Scientist: What surface does our nanobody cover on its target, a tRNA-binding domain-containing protein from Actinomycetota?

The target sequence is: MTNEQRKPDCDPTGFFDADIRVGRVLSVEEFPEARKPAYKLKADFGPVGILQTSAQITNYRPEDLKDRLVIGVVNLGRKRIAGFTSEFLVLGSYDADGLVHLLSPEDSATPGDVIG

The starting binder is: QVQLVESGGGLVQAGGSLRLSCAASGFPFSSYSMAWFRRAPGKEREFVAAIDKIIGRTFYTDSVKGRFTISRDHAKNTVSLQMNSLRPEDTAVYYCAADSWPVIGTEPEDWEYWGQGTRVTVSA

In silico complex, binder last:
């Protein structure tokens, strides 16, 4: 139901308060403590710094993720899941099977570039 | 003030059914994933079911699959747990939980907000 209907209109400030940046994946590690398959990622967001997260994107091989440009939200605070602290959300879309497909910028983008 | 208020608990014979409801207020309901946990006497809270905020995908612990169904009603800001074919081992206090992070965690520590619980007793 939710994904078949447009959400109600929201105040645009809600979107623009999110700090959304280009990042580059530096490392990918297994996350065996997570009940659902996931990786632990570190990513370089340029001037923002290196941040970590966990993501349920095991439909990608680790070698396809390393050095990949991704889009991340970097100002949602810290979130602890299964003992691991996430510092950003990596963005992607969900397909009909519920698998995540990552958002990526064009190749000319640089870590730390602002999204808006 | 965030509030989660569970209802629908009670005494039921084994093989019976109950429907739990959780009324949510004080946050944008559509922006949160919802879950049910339960605590049996003398045990820790354990994950029962969740429904995610992104695509409405449902998750169940193995012991309840096929018997319990989680659902949500965005118009009423409620999440429900339909419990069929109840067994004495389903006896517990059932808690509603909410979390704004998109990754569904199965540990109580993974969830931000909690209700006070509703008691379910399943007699032999």
């Amino acid at each position: 139901m939710t994904n078949e209907q447009r959400k109600p209109d929201c105040d645009p400030t809600g979107f623009f308060d999110a700090d959304i940046r280009v990042g580059r994946v530096l490392s990918v590690e297994e996350f065996p403590e997570a009940r659902k398959p996931a990786y632990k990622l570190k990513a370089d967001f340029g001037p923002v710094g290196i941040l970590q997260t966990s993501a349920q994107i095991t439909n990608y091989r680790p070698e396809d993720l390393k050095d990949r440009l991704v889009i991340g939200v970097v100002n949602l605070g810290r979130k602890r899941i299964a003992g691991f602290t996430s510092e950003f959300l990596v963005l992607g879309s969900y397909d009909a099977d519920g698998l995540v497909h990552l958002l990526s910028p064009e190749d000319s983008a640089t870590p730390g570039d602002v999204i808006g | 003030q965030v509030q989660l208020v569970e209802s629908g608990g009670g005494l039921v014979q084994a093989g019976g059914s109950l429907r739990l409801s959780c009324a949510a207020s004080g946050f944008p309901f559509s922006s949160y994933s919802m879950a049910w946990f339960r605590r049996a006497p003398g045990k820790e809270r354990e994950f029962v079911a969740a429904i995610d905020k992104i695509i409405g995908r449902t998750f169940y612990t193995d012991s309840v699959k096929g018997r319990f169904t989680i659902s949500r009603d965005h118009a009423k800001n409620t999440v429900s747990l339909q419990m069929n074919s109840l067994r004495p081992e389903d006896t517990a206090v059932y808690y509603c939980a909410a979390d704004s992070w998109p990754v569904i965690g199965t540990e109580p520590e993974d969830w931000e907000y909690w209700g006070q619980g509703t008691r379910v007793t399943v007699s032999a």

Colleague: The binder's CDR3 loop covers a hydrophobic target patch of Leu76, Ile81, Phe88 and Leu89, along with Lys79 and Arg35. CDR2 meets target Tyr94 and Lys36. All structures and binding effects here are computed, not measured.

Scientist: Do binder edits Ile54→Phe and Glu107→Tyr weaken the interaction? Ile54 in CDR2 touches target Tyr94, while Glu107 in CDR3 has no steady partner.

Colleague: No, the predicted interaction tightens, and this design becomes the template for further edits. Phe54 still meets Tyr94. Tyr107 lies against target Arg35 and Ala82 and hydrogen-bonds to Arg35 and the Glu33 backbone. That foothold may explain the gain, but neither edit is tested alone.

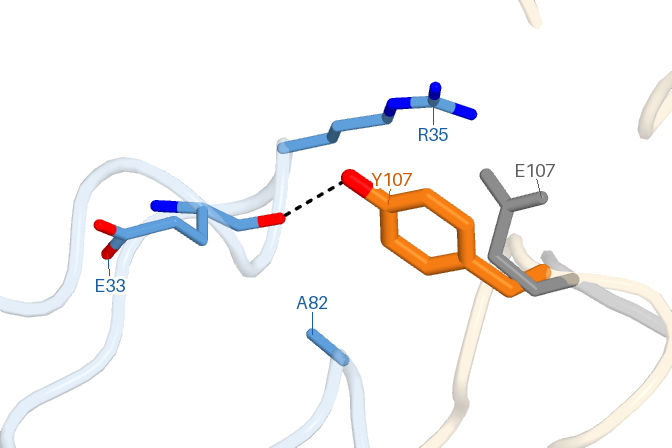
Glu107→Tyr is shown with the old side chain gray, the new one orange, and target Glu33, Arg35 and Ala82 blue. These views use one predicted model apiece and draw its polar contacts as dashes; the discussion ignores those that don't recur across predictions.

Scientist: Assess whether Trp101→Ala damages binding. This CDR3 tryptophan rests against target Lys79, Ile81, Ser86 and Leu89.

Colleague: It does; predicted binding suffers severely. No reliable bound arrangement emerges, probably because a methyl group cannot cover the patch that the broad indole ring spans.

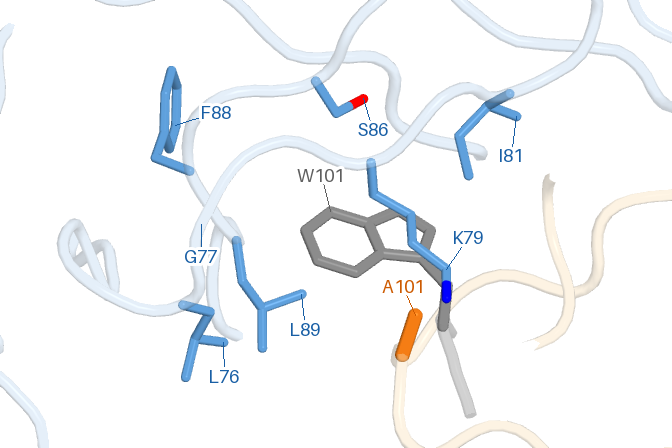
Trp101→Ala is shown with target Lys79, Ile81, Ser86 and Leu89.

Scientist: Explain what Val103→Thr does in CDR3, where valine touches target Gln56.

Colleague: It leaves predicted binding about unchanged, so the template stays. Threonine keeps that contact, as its similar shape would suggest.

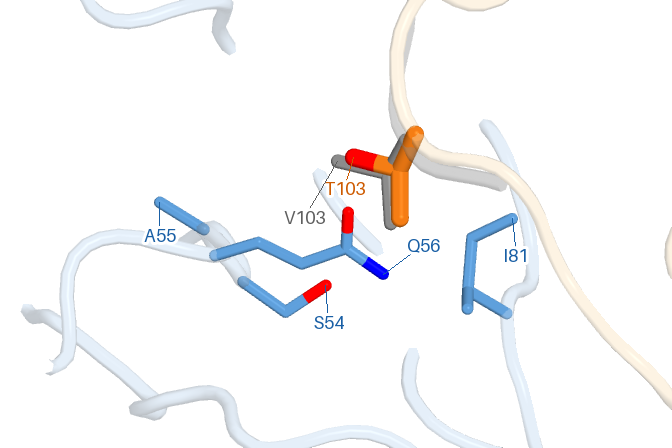
Val103→Thr appears beside target Gln56 and Ile81.

Scientist: Evaluate Ile55→Pro with Thr106→Arg. Ile55 in CDR2 touches target Tyr94, and Thr106 in CDR3 touches target Lys36.

Colleague: This design is predicted to fall far below the template and has no convincing placement. Proline may distort CDR2, or arginine may be repelled by Lys36; their effects cannot be separated.

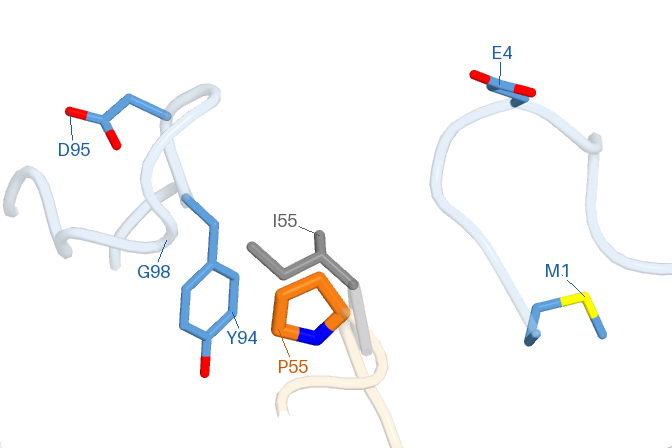
Ile55→Pro appears with target Tyr94, Asp95 and Gly98.

Scientist: How would Thr106→Ser alone change engagement at that Lys36 contact?

Colleague: It strengthens modelled engagement and joins the template. Ser106 hydrogen-bonds to target Lys36 and the Ala34 backbone. Binder Phe47, Phe59 and Ile104 gather against Lys36, though binder Tyr60 loses its backbone bond there. Dropping the methyl probably allows a closer fit.

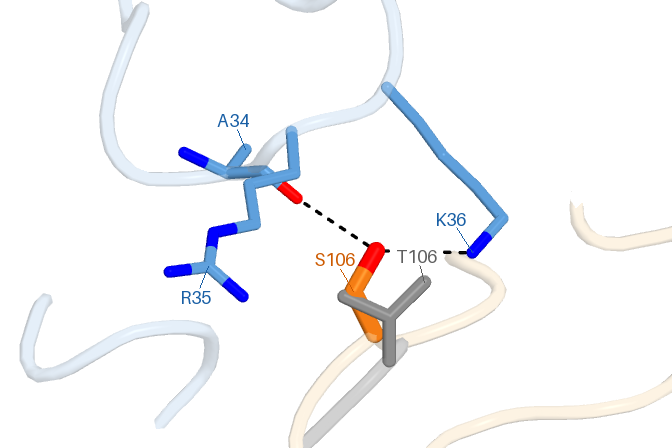
Thr106→Ser is shown with target Ala34, Arg35 and Lys36.

Scientist: Does Asp110→Asn weaken the interaction? This CDR3 aspartate touches target Ile81, hydrogen-bonds to the Ala82 backbone, and bonds through its own backbone to Lys79.

Colleague: Yes, it greatly weakens the predicted interaction. Asn110 keeps the Lys79 bond but exchanges the other contacts for a bond to target Arg80's backbone. The carboxylate probably accepts the Ala82 hydrogen bond better than a neutral group can.

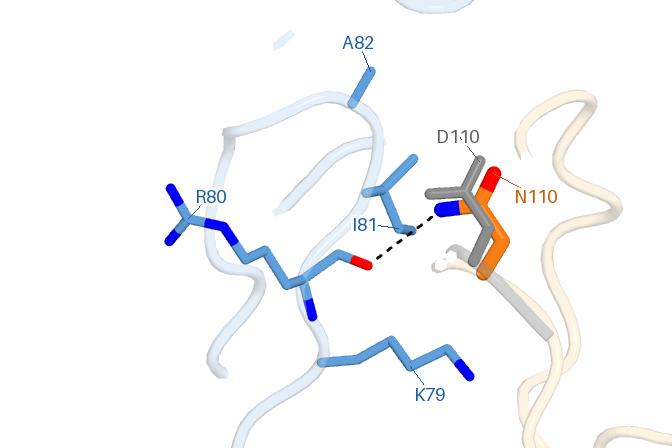
Asp110→Asn appears with target Lys79, Arg80, Ile81 and Ala82.

Scientist: Assess whether Trp101→Asp damages binding. The ring now touches target Lys79, Ile81, Ser86, Phe88 and Leu89.

Colleague: It does; computed binding suffers badly, with no dependable placement. Despite the nearby lysine, a small charged group seems poorly suited to this largely nonpolar patch.

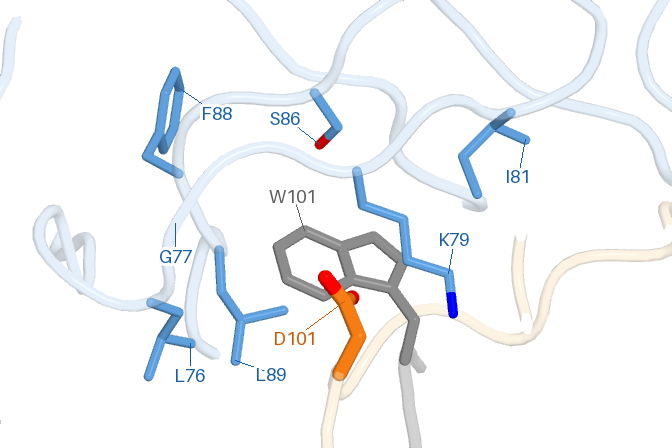
Trp101→Asp appears with target Lys79, Ile81, Phe88 and Leu89.

Scientist: Explain what Val103→Phe does. Valine currently touches target Gln56 and Ile81.

Colleague: It enhances predicted binding and enters the template. Phe103 keeps both partners and adds target Phe31, Ala34, Ala38, Ser54 and Ala55, while binder Trp101 gives up Ile81. The ring apparently fills a pocket that valine and threonine are too short to occupy.

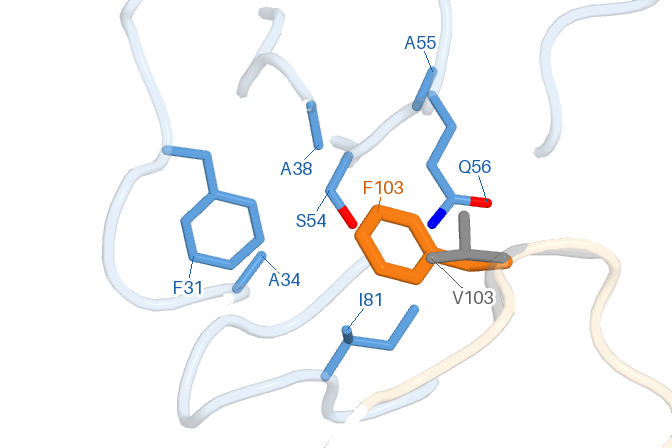
Val103→Phe is shown with target Phe31, Ala34, Ala38, Gln56 and Ile81.

Scientist: Evaluate Ile104→Ser with Tyr107→Trp in CDR3. Ile104's backbone bonds to target Gln56; Tyr107 bonds to target Glu33's backbone and touches Ala34, Arg35 and Ala82.

Colleague: The design probably underperforms the template by a wide margin. Ser104's backbone bonds to target Lys36 instead, Trp107 loses Ala34, and binder Ser106 loses both hydrogen bonds. Either edit could be shifting the loop.

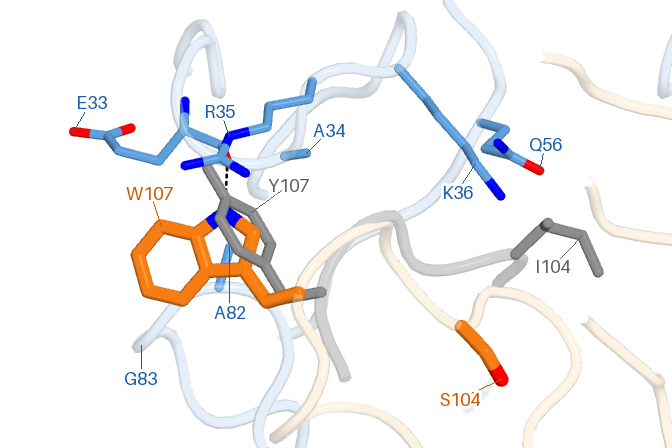
Ile104→Ser and Tyr107→Trp appear with target Glu33, Arg35, Lys36, Gln56 and Ala82.

Scientist: How would Ser106→Gln with Trp111→Asp change engagement? Ser106 bonds to target Ala34 and Lys36, while Trp111 in CDR3 has no consistent target contact.

Colleague: They sharply weaken predicted engagement. Gln106 moves to target Arg35, bonding to its backbone, and Asp111 only grazes target Lys79. Glutamine may be too long for serine's niche, or Trp111 may support the loop from within.

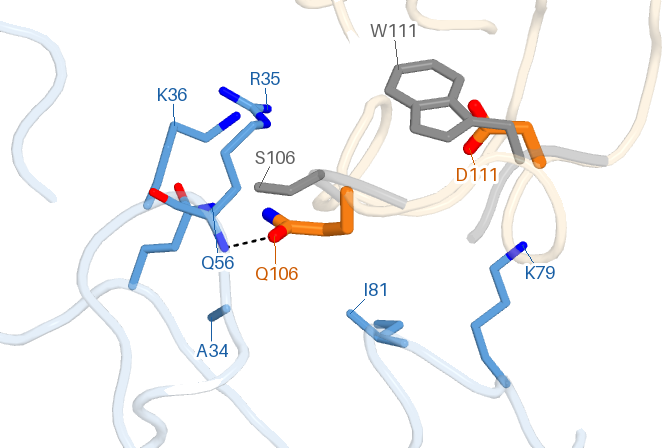
Ser106→Gln and Trp111→Asp appear with target Ala34, Arg35, Lys36 and Lys79.

Scientist: Does Ser30→Phe weaken the interaction? This CDR1 serine has no regular target partner.

Colleague: No, the predicted interaction is essentially unaffected, and the template keeps serine. Phe30 reaches target Lys7 and Pro8, but those added contacts bring no evident benefit.

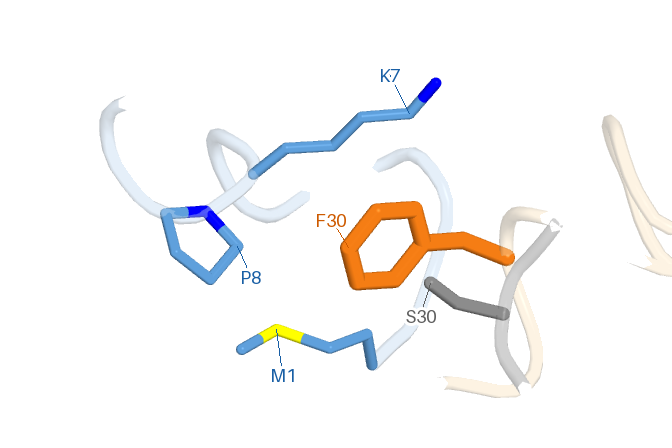
Ser30→Phe is shown with target Met1, Lys7 and Pro8.

Scientist: Assess whether Phe103→Asn with Tyr107→Val damages binding. Phe103 occupies the pocket by target Phe31, and Tyr107 meets target Glu33 through Arg35 and Ala82.

Colleague: The pair does; predicted binding suffers heavily. Asn103 bonds to target Ser54 and touches Gln56 but leaves the rest of the pocket, while Val107 has no steady partner. Losing either ring plausibly contributes.

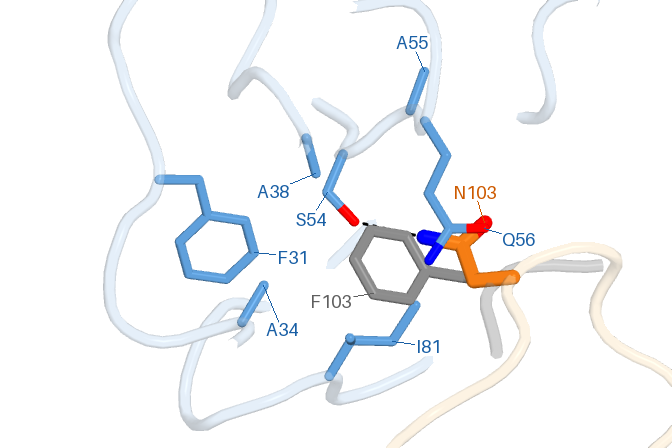
Phe103→Asn appears with target Phe31, Ser54 and Gln56.

Scientist: Explain what Arg57→Leu does. This CDR2 arginine lies against target Tyr94 and Gly98, bonding to the latter's backbone.

Colleague: It leaves computed binding much the same and is not kept. Leu57 only touches Gly98, suggesting that arginine's other contacts are dispensable.

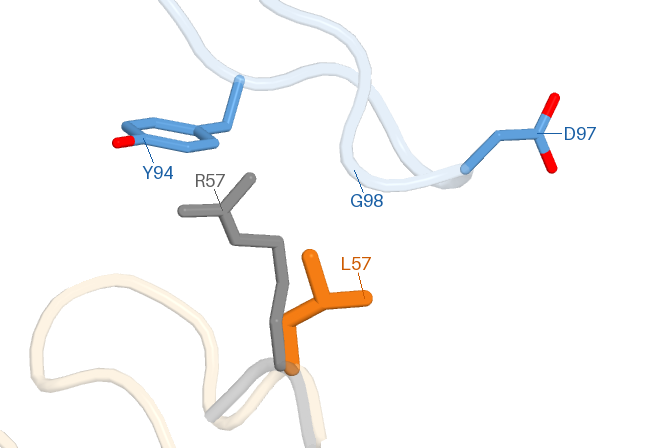
Arg57→Leu appears with target Tyr94, Asp97 and Gly98.

Scientist: Evaluate Trp101→Gln against the template, where the ring meets target Leu76, Lys79, Ser86 and Leu89.

Colleague: It is expected to underperform badly, and no credible complex emerges. A longer, neutral polar chain apparently cannot replace the broad hydrophobic face either.

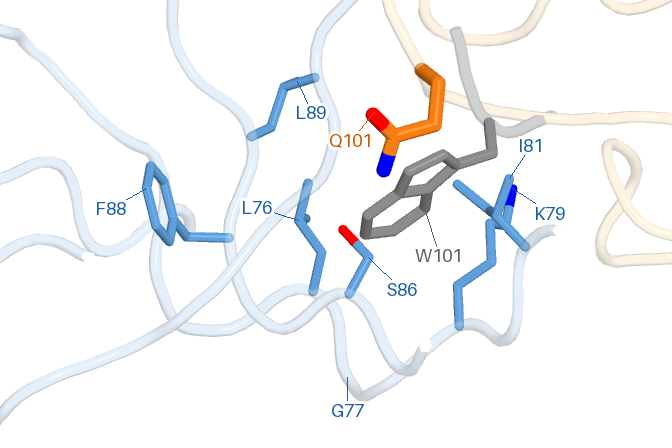
Trp101→Gln is shown with target Leu76, Lys79, Ser86 and Leu89.

Scientist: How would Pro102→Leu change engagement? This CDR3 proline touches target Leu89.

Colleague: It weakens predicted engagement. Leu102 still touches Leu89, so the contacts don't explain the loss. Proline's rigidity may help shape the loop.

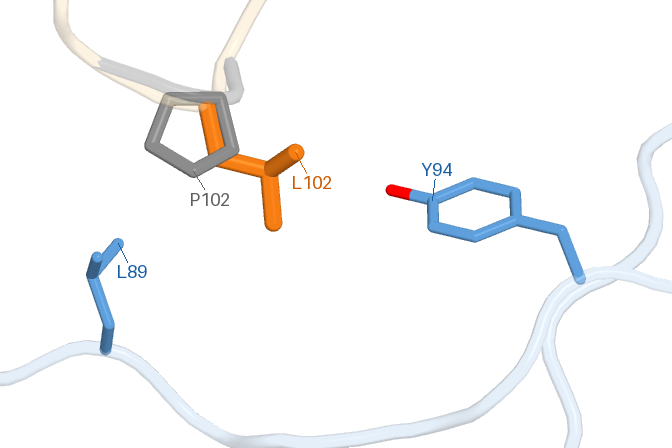
Pro102→Leu appears beside target Leu89 and Tyr94.

Scientist: Does Phe59→Leu, where CDR2 rests on target Lys36, weaken the interaction?

Colleague: No, the modelled interaction is essentially unaffected, and the template stays. Leu59 keeps the contact, so a nonpolar side chain without a ring seems sufficient.

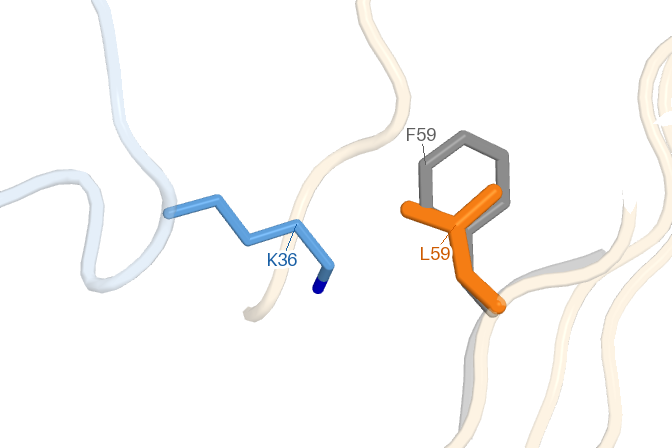
Phe59→Leu is shown beside target Lys36.

Scientist: Assess whether Ser30→Val with Asp110→Ser damages binding. Ser30 lacks a steady partner, while Asp110 meets target Lys79, Ile81 and Ala82.

Colleague: The pair does; predicted binding suffers greatly. Val30 touches target Lys7. Ser110, like asparagine, keeps Lys79 but trades Ile81 and Ala82 for target Arg80's backbone. That resemblance points to the missing carboxylate, although this design doesn't isolate it.

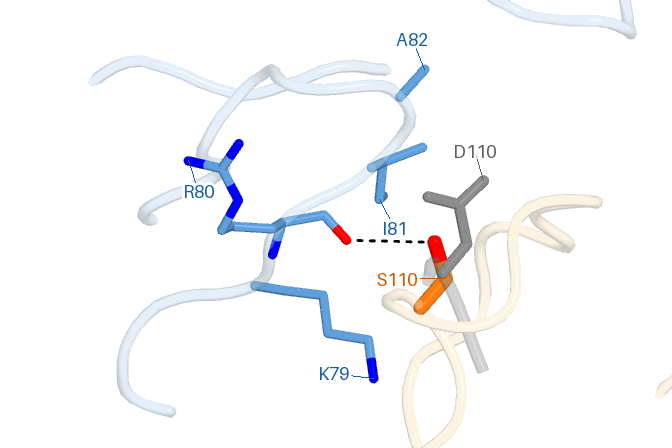
Asp110→Ser appears with target Lys79, Arg80, Ile81 and Ala82.

Scientist: Explain what Pro102→Leu with Asp110→Ser does. Proline touches target Leu89, and aspartate holds target Lys79, Ile81 and Ala82.

Colleague: Together they severely impair predicted binding, leaving no trustworthy arrangement from which to read contacts. A looser loop may compound the loss of the carboxylate.

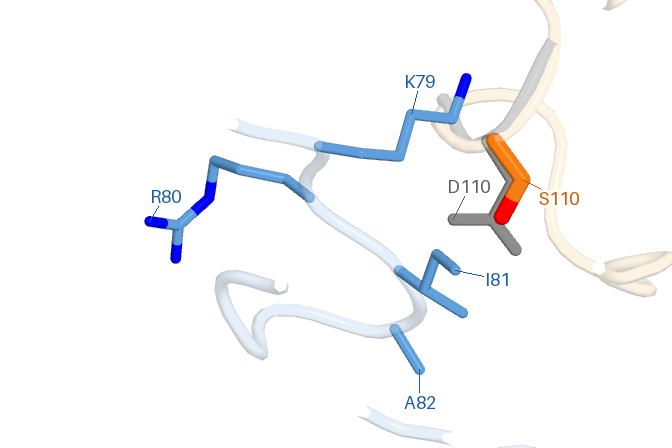
Asp110→Ser, laid onto the template's pose, appears with target Lys79, Arg80, Ile81 and Ala82.

Scientist: Which design is best overall?

Colleague: The template carrying Ile54→Phe, Val103→Phe, Thr106→Ser and Glu107→Tyr. Its predicted binding is far better than the starting binder's, and its interface is modelled with confidence.

Its sequence is: QVQLVESGGGLVQAGGSLRLSCAASGFPFSSYSMAWFRRAPGKEREFVAAIDKFIGRTFYTDSVKGRFTISRDHAKNTVSLQMNSLRPEDTAVYYCAADSWPFIGSYPEDWEYWGQGTRVTVSA

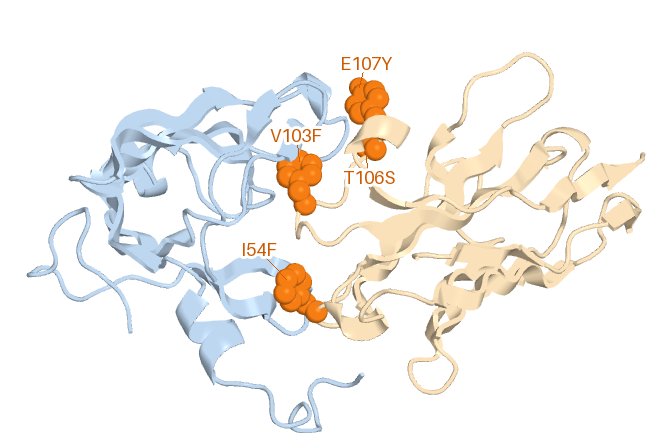
The whole final complex shows the target in pale blue and the binder in pale orange, with side chains that differ from the start as orange spheres.

Scientist: What does this target want from a binder?

Colleague: The predictions favor an interface carried by CDR3, with two large aromatic side chains: Trp101 on the patch around target Leu76 and Leu89, and Phe103 in the pocket by target Phe31. Between them, proline at 102 is preferred to leucine.

They also favor well-placed polar groups: a small hydroxyl at binder 106 for target Ala34 and Lys36, and aspartate at 110 for target Ala82's backbone. Binder Tyr107 against target Arg35 and binder Phe54 against target Tyr94 are supported as a pair. Binder Asp99 forms a salt bridge with target Lys79, but its importance is untested. Binder positions 30, 57 and 59 tolerate the single edits tried, without gain.

The predictions argue against small or polar replacements for Trp101 and against neutralizing Asp110. Long side chains at 106, proline at 55, serine at 104, aspartate at 111, asparagine at 103, and valine or tryptophan at 107 also warrant caution, though each appears only alongside another edit.